Nanobody mutations at a helical site on a DUF1064 domain-containing protein

The site on this DUF1064 domain-containing protein from Candidatus Scalindua sp. poses a problem of mixed chemistry. Aromatic and aliphatic side chains on its helices lie beside glutamates, lysines and glutamines, so a binder must cover nonpolar surface without stranding polar groups. The binder is a 114-residue nanobody, numbered sequentially rather than by an antibody scheme. All structures and changes in binding are computational predictions, unconfirmed by measurement.

Target: MSGARWTSKQLEAFEGKRPKVKAQWATIGGKKHYFRSQWEVDFAYYLEMLKQYKQIQEWEYEPKTFWFEQIKRGVRSYLPDFRVTEKDQSIIYYEVKGYMDARSKTKLKRMKKYYPDVKLQLVQASQIKEIRNKFSFLFK

Starting nanobody: QVQLVESGGGLVQAGGSLRLSCAASGSIPRIFLAGWYRQAPGKQRELVAAIGAEVLTKYADSVKGRFTLSRDNAKNTVYLQMNSLKPEDTAVYYCNVASNGDYWGQGTQVTVSS

Co-folded model of the target and the binder:
């Protein structure tokens, strides 16, 4: 499953000169997850804060694989990083990205084509860095 | 395509108040970080206030206790209540929103006369 392959995409981009992904276990909101990057850990802390302040109802890490049944080869599925349940019960998925490679672009294109009613939002590493810089106490 | 529209700027006498609004045109999902920056002539743009959640705020030291930042998630609107305005607050104020992208408004002029 694509969601279990935390380093595959990053290893393909790695030529010994790019930042290493810090995949790690972390317990956030009382639940233990194997996050695939520090950015995902940071975003999970932010989501847990939103939950504690009742800005969202719940969040889940790697919640559901979307299959592209019409696709015979190449990118046939997609596992978003997070699912958030809003206070009004609506669902939005998040993908945390520091950079966008061809496979990631294809996954997003296919989500838009085959699951147009699914709300999916990118969260850029720069946005997470700004949150961390402004509200560093969340991450200690 | 999302655009931010600021409103509420203008001319006010020292000690007065203004309320700036920043509304997103179009459908914008979860706002993770929003805020206001300002730039006076000949100066660098500086952060005025940022908000991540209702209780997660950061203010420039020069505006603490005078300015209050808030957001209305249902309307995708960010507000800056500016009280006890001083001539030093004169600047163009820019709204900034981090959501599915990084968005900036075109700016609204605030002029505080002595």
């Amino acid at each position: 499953m694509s969601g279990a392959r935390w380093t595959s995409k990053q290893l393909e981009a790695f030529e010994g000169k790019r930042p290493k992904v810090k995949a790690q276990w972390a317990t956030i909101g009382g639940k233990k997850h194997y996050f695939r990057s520090q950015w995902e850990v940071d975003f999970a802390y932010y989501l847990e804060m939103l939950k504690q302040y009742k800005q969202i109802q719940e969040w889940e890490y790697e919640p559901k694989t979307f299959w592209f049944e019409q696709i015979k080869r190449g990118v046939r599925s997609y596992l978003p990083d997070f699912r958030v349940t809003e206070k009004d019960q609506s669902i939005i998925y998040y993908e945390v990205k520091g950079y966008m490679d061809a496979r990631s672009k294809t996954k997003l294109k296919r989500m838009k084509k085959y699951y147009p009613d699914v709300k999916l939002q990118l969260v850029q590493a720069s946005q997470i860095k700004e949150i961390r810089n402004k509200f560093s106490f969340l991450f200690k | 395509q999302v655009q931010l529209v600021e409103s509420g700027g203008g001319l006010v006498q020292a000690g007065g108040s203004l309320r700036l609004s920043c509304a997103a045109s179009g459908s914008i999902p979860r706002i993770f970080l929003a805020g206001w920056y300002r730039q006076a002539p000949g100066k660098q743009r500086e952060l005025v206030a940022a908000i991540g959640a209702e209780v997660l705020t950061k203010y420039a030291d020069s505006v603490k206790g005078r300015f209050t930042l808030s957001r209305d998630n249902a309307k995708n609107t960010v507000y800056l209540q500016m009280n006890s305005l001083k001539p030093e607050d004169t600047a163009v104020y820019y709204c900034n929103v981090a959501s599915n992208g990084d968005y900036w408004g075109q700016g609204t002029q605030v002029t505080v006369s002595s």

Mutations always refer to the nanobody. Each mutant is made from, and compared with, the current lead, initially the starting sequence.

1. R30L and F32M alter CDR1. R30 forms a salt bridge with target E86 and hydrogen-bonds to the Q55 backbone, while F32 rests among target F43, Y46, Y94, Q121 and V123. The modelled interaction gets much weaker, and no reliable complex emerges. Losing a charge pair and an aromatic ring together may be too costly, though their shares cannot be separated.

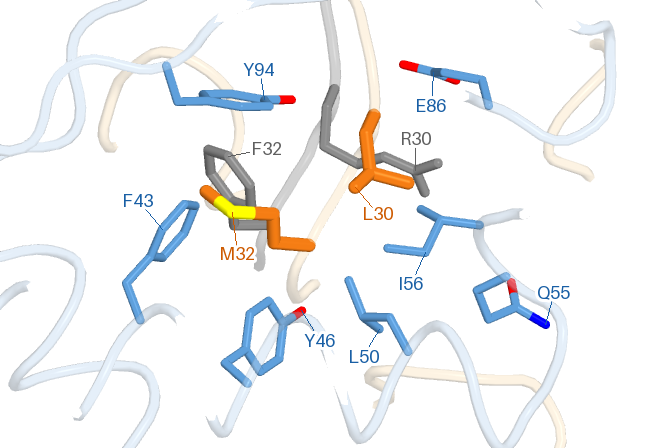
F32M and R30L near target F43, Y46, E86 and Y94, with old side chains gray, new ones orange and target residues blue. Dashes in these pictures mark polar contacts in a single prediction; the description keeps to bonds found in a majority of the models.

2. L33S, L56S and N100D change one residue in each CDR. L33 contacts target E130, I131, K134 and F135; L56 covers target M49, F135, F137 and L138; N100 touches target Q121. The combination is predicted to be strongly deleterious, leaving the binding mode uncertain. Small, polar serines probably cannot cover the hydrophobic surface around target F135.

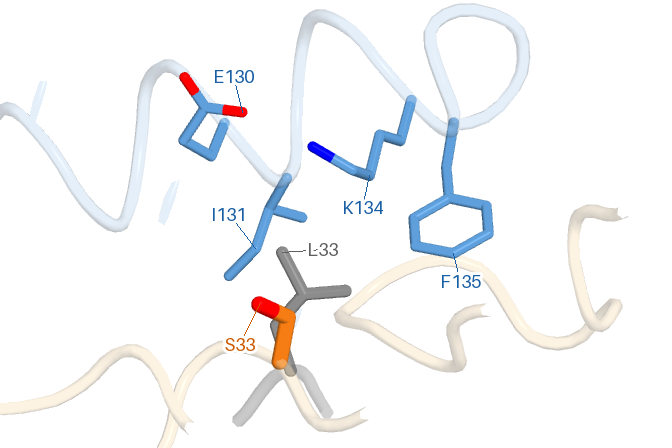
L33S, overlaid on the earlier design's pose, with target E130, I131, K134 and F135.

3. L33F, G52Y and L56S replace the same leucines and CDR2 residue G52, whose backbone hydrogen-bonds to target Y46. This mutant ranks far lower and cannot be placed with confidence. The added rings may crowd the interface while serine removes nonpolar contact.

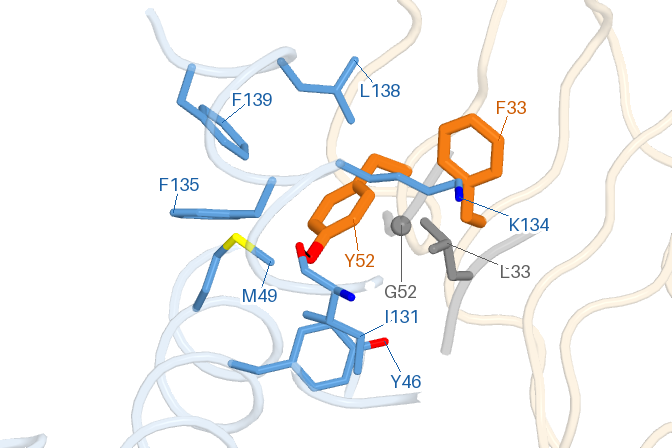
G52Y and L33F beside target Y46, M49, I131 and F135.

4. K58I in CDR2 and N100H in CDR3 replace residues lying against target K134 and Q121, respectively. The change is computed to be highly unfavorable. No dependable pose is found, and the modest original contacts do not explain so large an effect.

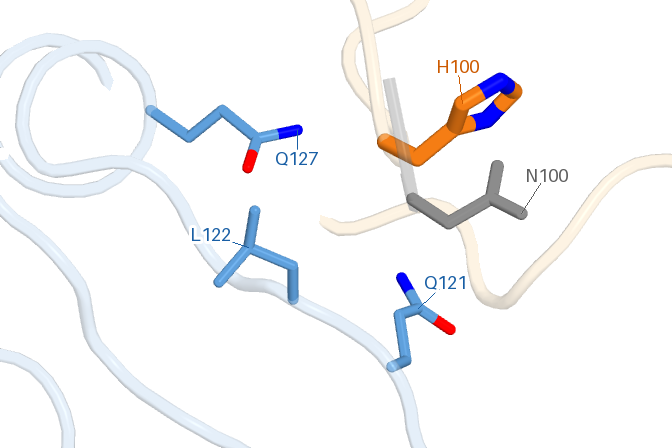
N100H with target Q121, L122 and Q127.

5. P29A and L33D, both in CDR1, remove a proline touching target Q121 and the leucine beside target I131 and F135. Predicted binding is much weaker, with no well-defined complex. Aspartate is the likelier cause, since it would put negative charge against nonpolar side chains and near target E130.

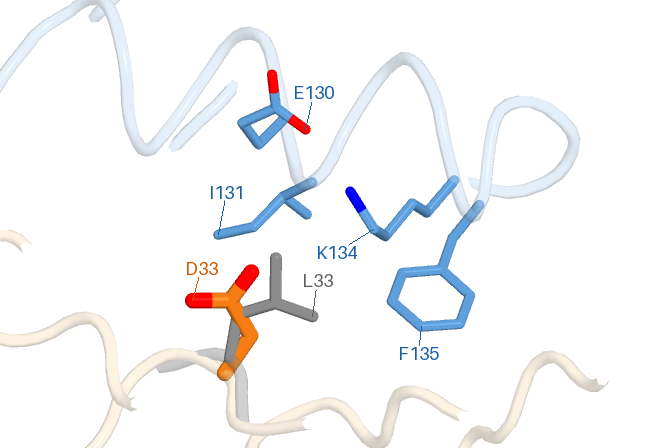
L33D, superimposed on the earlier design's pose, among target E130, I131, K134 and F135.

6. P29T and L56I exchange that proline and the leucine over target M49, F135, F137 and L138. The modelled interaction gets stronger, and the mutant becomes the current lead. T29 hydrogen-bonds to target Q121, and I56 meets target Y53, F135 and L138. Binder K58 gains contact with F135, while R30 loses its bond to Q55. The new hydrogen bond or the reshaped hydrophobic contact could account for the gain.

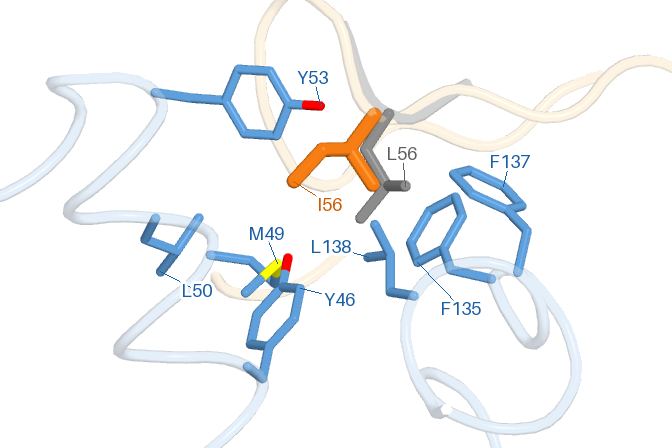
L56I with target M49, Y53, F135, F137 and L138.

7. A50W and I56F enlarge CDR2 residues that touch target K134 and target Y53, F135 and L138, respectively. The pair ranks far lower. Both rings reach F135, but binder G52 loses its hydrogen bond to target Y46, and framework L47 leaves target K134. The added bulk appears to displace neighboring contacts.

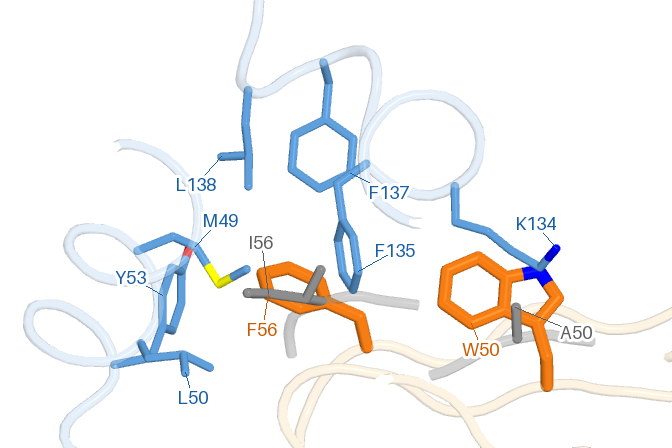
I56F and A50W near target M49, Y53, K134 and F135.

8. L33Q and S99W replace the leucine against target I131 and F135 and a CDR3 serine whose backbone hydrogen-bonds to the target at Q127. The mutations are predicted to be severely deleterious, and the pose is unreliable. Glutamine brings a polar amide to a largely nonpolar contact, and tryptophan may obstruct the backbone's approach.

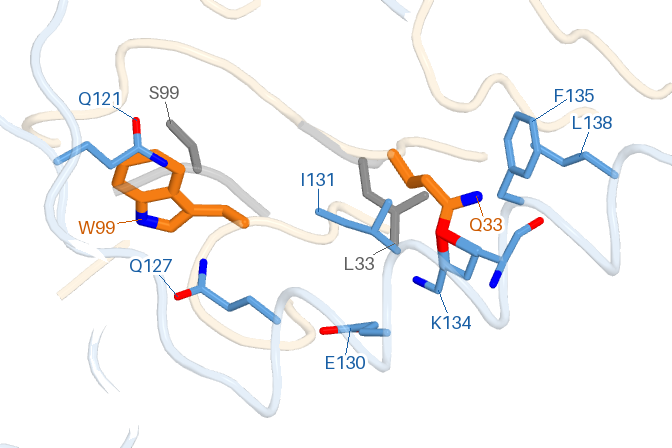
L33Q and S99W with target Q121, Q127, I131 and F135.

9. R30G, I51V and G52D affect the arginine paired with target E86, an isoleucine grazing target F135 and the glycine bonded to target Y46. The modelled interaction weakens sharply, without a trustworthy structure. Glycine cannot keep the salt bridge, and aspartate may be costly to bury near Y46, but neither effect is isolated.

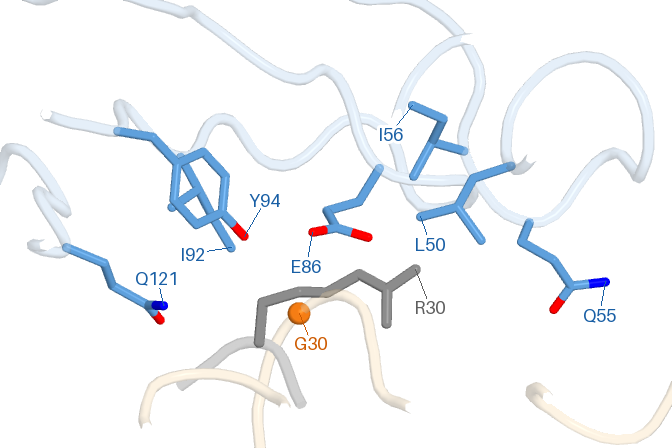
R30G near target Q55, E86, Y94 and Q121.

10. L33V and G52A shorten the side chain against target E130, I131, K134 and F135 and add a methyl group to the glycine at target Y46. The result is computed to be favorable and is adopted as the current lead. V33 keeps the leucine's partners, and A52 touches F135 in place of the bond to Y46. Framework Y37 now hydrogen-bonds to target E130, and binder I56 trades target L138 for M49. Compact nonpolar groups plausibly let the surfaces settle together more closely.

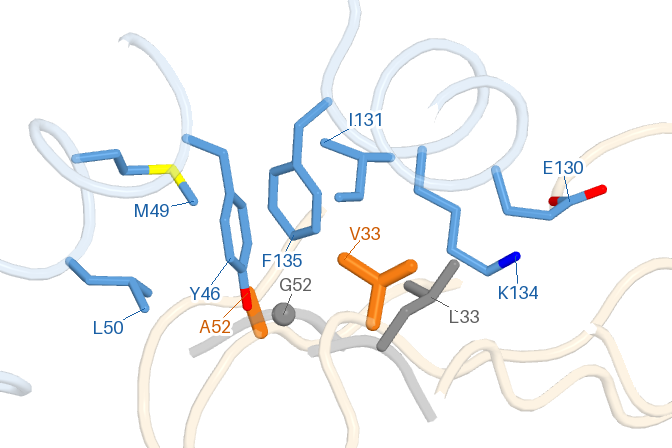
L33V and G52A with target Y46, E130, I131, K134 and F135.

11. A53S, I56S and S99H replace an alanine touching target Q55, the isoleucine over target M49, L50, Y53 and F135, and the serine bonded through its backbone to target Q127. The mutant ranks much lower and lacks a credible pose. Serine at 56 again accompanies a large predicted loss, suggesting a need for hydrophobic cover, although it never appears alone.

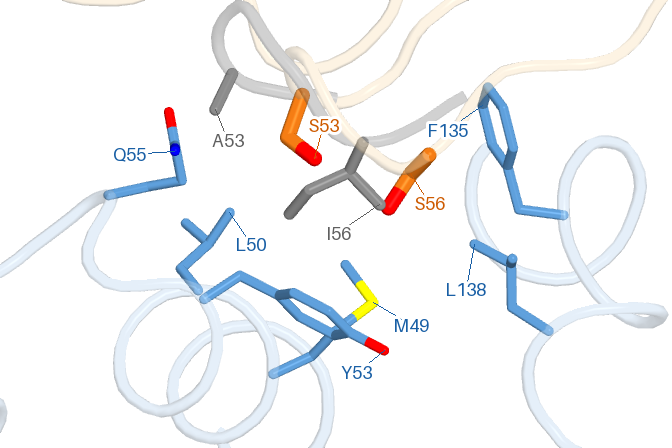
I56S and A53S beside target M49, L50, Y53, Q55 and F135.

12. A53G, K58N and D102N change the alanine at target Q55, a lysine now only brushing target K134 to S136, and a CDR3 aspartate that touches target S126 and lies near E130. The set is predicted to be beneficial, and all of it is carried forward. N58 hydrogen-bonds to the target K134 backbone and contacts F135 and F137. G53 makes little contact, but binder E54 gains a backbone hydrogen bond to Q55. N102 keeps S126 while removing the like charge near E130, a plausible source of improvement.

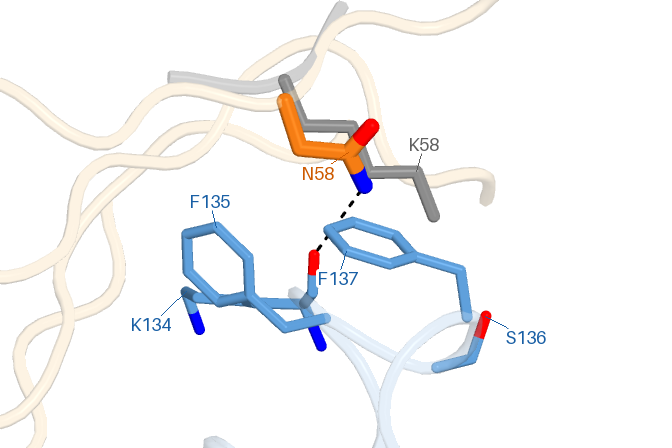
K58N with target K134, F135, S136 and F137.

13. T29L and A34M, in CDR1, replace the threonine bonded to target Q121 and an alanine at the edge of target K134. Modelled binding becomes far weaker. L29 touches target Y94 and Q121, while M34 adds essentially no contact. Binder I31 moves in to bond with target Y46, and F32 loses target F43 and Y46. The larger side chains seem to rearrange the loop at the expense of its aromatic packing.

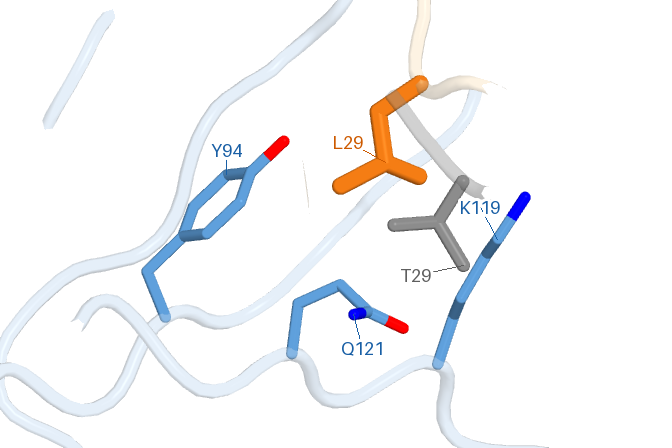
T29L near target Y94, K119 and Q121.

14. F32R, N58Q and S99Y replace the phenylalanine nestled among target F43, Y46, Y94, V123 and I131, the asparagine bonded to target K134 and the serine at target Q127. Together they are computed to be very unfavorable. R32 forms a salt bridge with target E86 but abandons the pocket, and binder V33 loses target E130 and F135. Q58 loses the bond to K134, while Y99 adds one to target Q121. The new polar contacts apparently cannot repay the lost nonpolar packing.

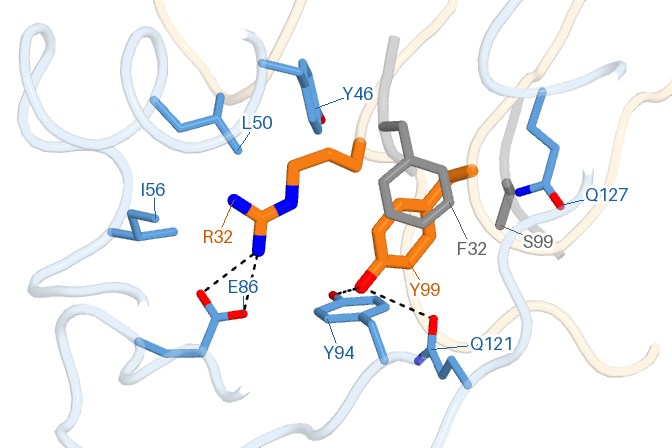
F32R and S99Y with target Y46, E86, Y94, Q121 and Q127.

15. F32M and N58R change the same pocket residue and the asparagine bonded to the target K134 backbone. The pair is predicted to be neutral, so the current lead stays. M32 retains target F43, Y46, V123 and Q127, and R58 keeps the backbone bond. Flexible, nonpolar methionine seems able to stand in for the ring, which suggests it was not the sole problem in the first mutant.

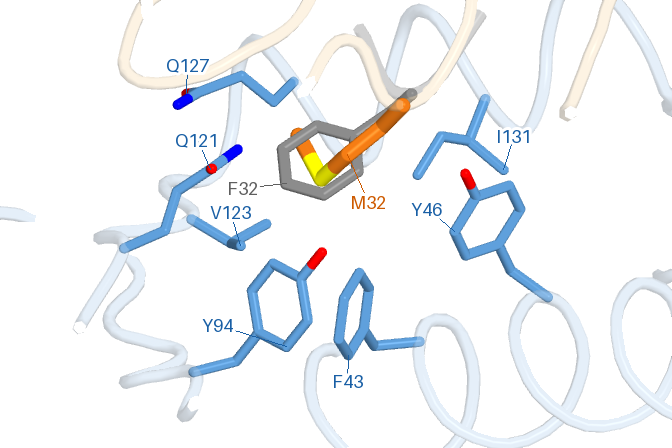
F32M among target F43, Y46, Y94, V123 and I131.

16. T29G and N58K replace the residues that hydrogen-bond to target Q121 and K134. The mutant ranks about level with the current lead, which is retained. Both bonds disappear, and G29 and K58 only skim the target, though binder N100 gains contact with Q121. Neither bond appears essential, so the earlier gains may owe more to the accompanying mutations.

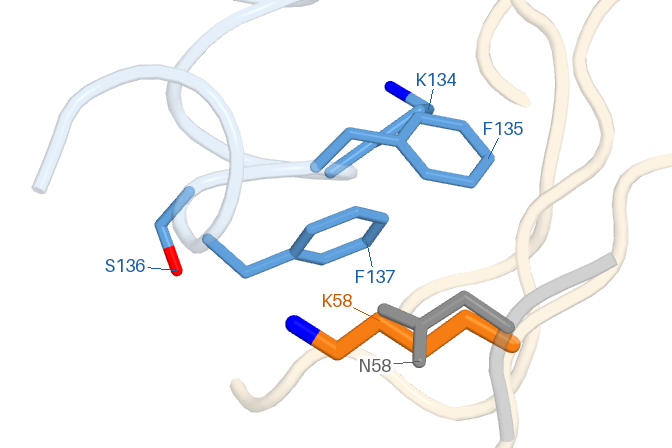
N58K beside target K134, F135, S136 and F137.

17. R30N and E54F remove the side chains forming salt bridges with target E86 and K87, respectively. The modelled interaction is essentially unchanged, and the mutations are not kept. N30 hydrogen-bonds to target Q121 as binder T29 lets go of it, and F54 preserves the backbone bond to target Q55. These charge pairs may contribute little net binding, so a lost salt bridge alone is a doubtful explanation for the earlier results at position 30.

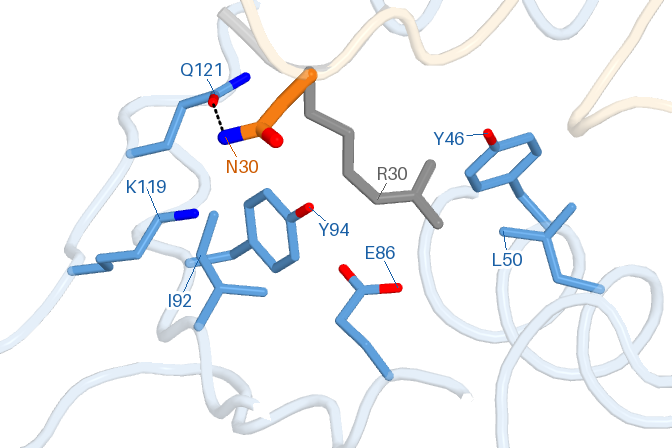
R30N with target Y46, E86, Y94 and Q121.

The best design overall is mutant 12, carrying P29T, L33V, G52A, A53G, L56I, K58N and D102N. It ranks far higher than the starting nanobody, and its interface is predicted with confidence.

Final nanobody: QVQLVESGGGLVQAGGSLRLSCAASGSITRIFVAGWYRQAPGKQRELVAAIAGEVITNYADSVKGRFTLSRDNAKNTVYLQMNSLKPEDTAVYYCNVASNGNYWGQGTQVTVSS

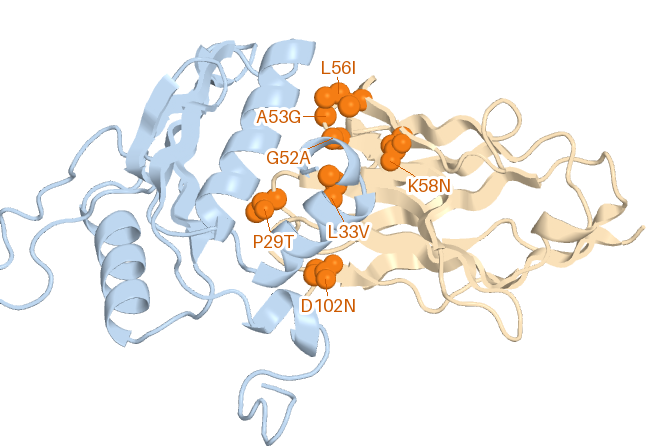
The whole final complex, with the target pale blue, the nanobody pale orange and side chains differing from the start as orange spheres.

The predictions favor well-fitted nonpolar residues at the center of this interface, although every comparison involves combined mutations. Binder position 32 suits phenylalanine, or apparently methionine, against target F43, Y46 and V123. Around target F135, the preferred binder residues are valine at 33, isoleucine at 56 and alanines at 50 and 52. Polar support comes from binder Y37 to target E130 and from the S99 backbone to target Q127, with neutral asparagine at 102 avoiding repulsion from E130. Binder positions 29, 30, 54 and 58 accept some substitutions, and their side-chain hydrogen bonds and salt bridges appear individually less important.

The predictions disfavor mutants with polar or charged residues at binder positions 33 and 56, arginine at 32, aspartate at 52, or large rings at 33, 50, 52, 56 and 99. Added bulk that pulls F32 away from target F43 and Y46 also appears costly, even when it creates new contacts.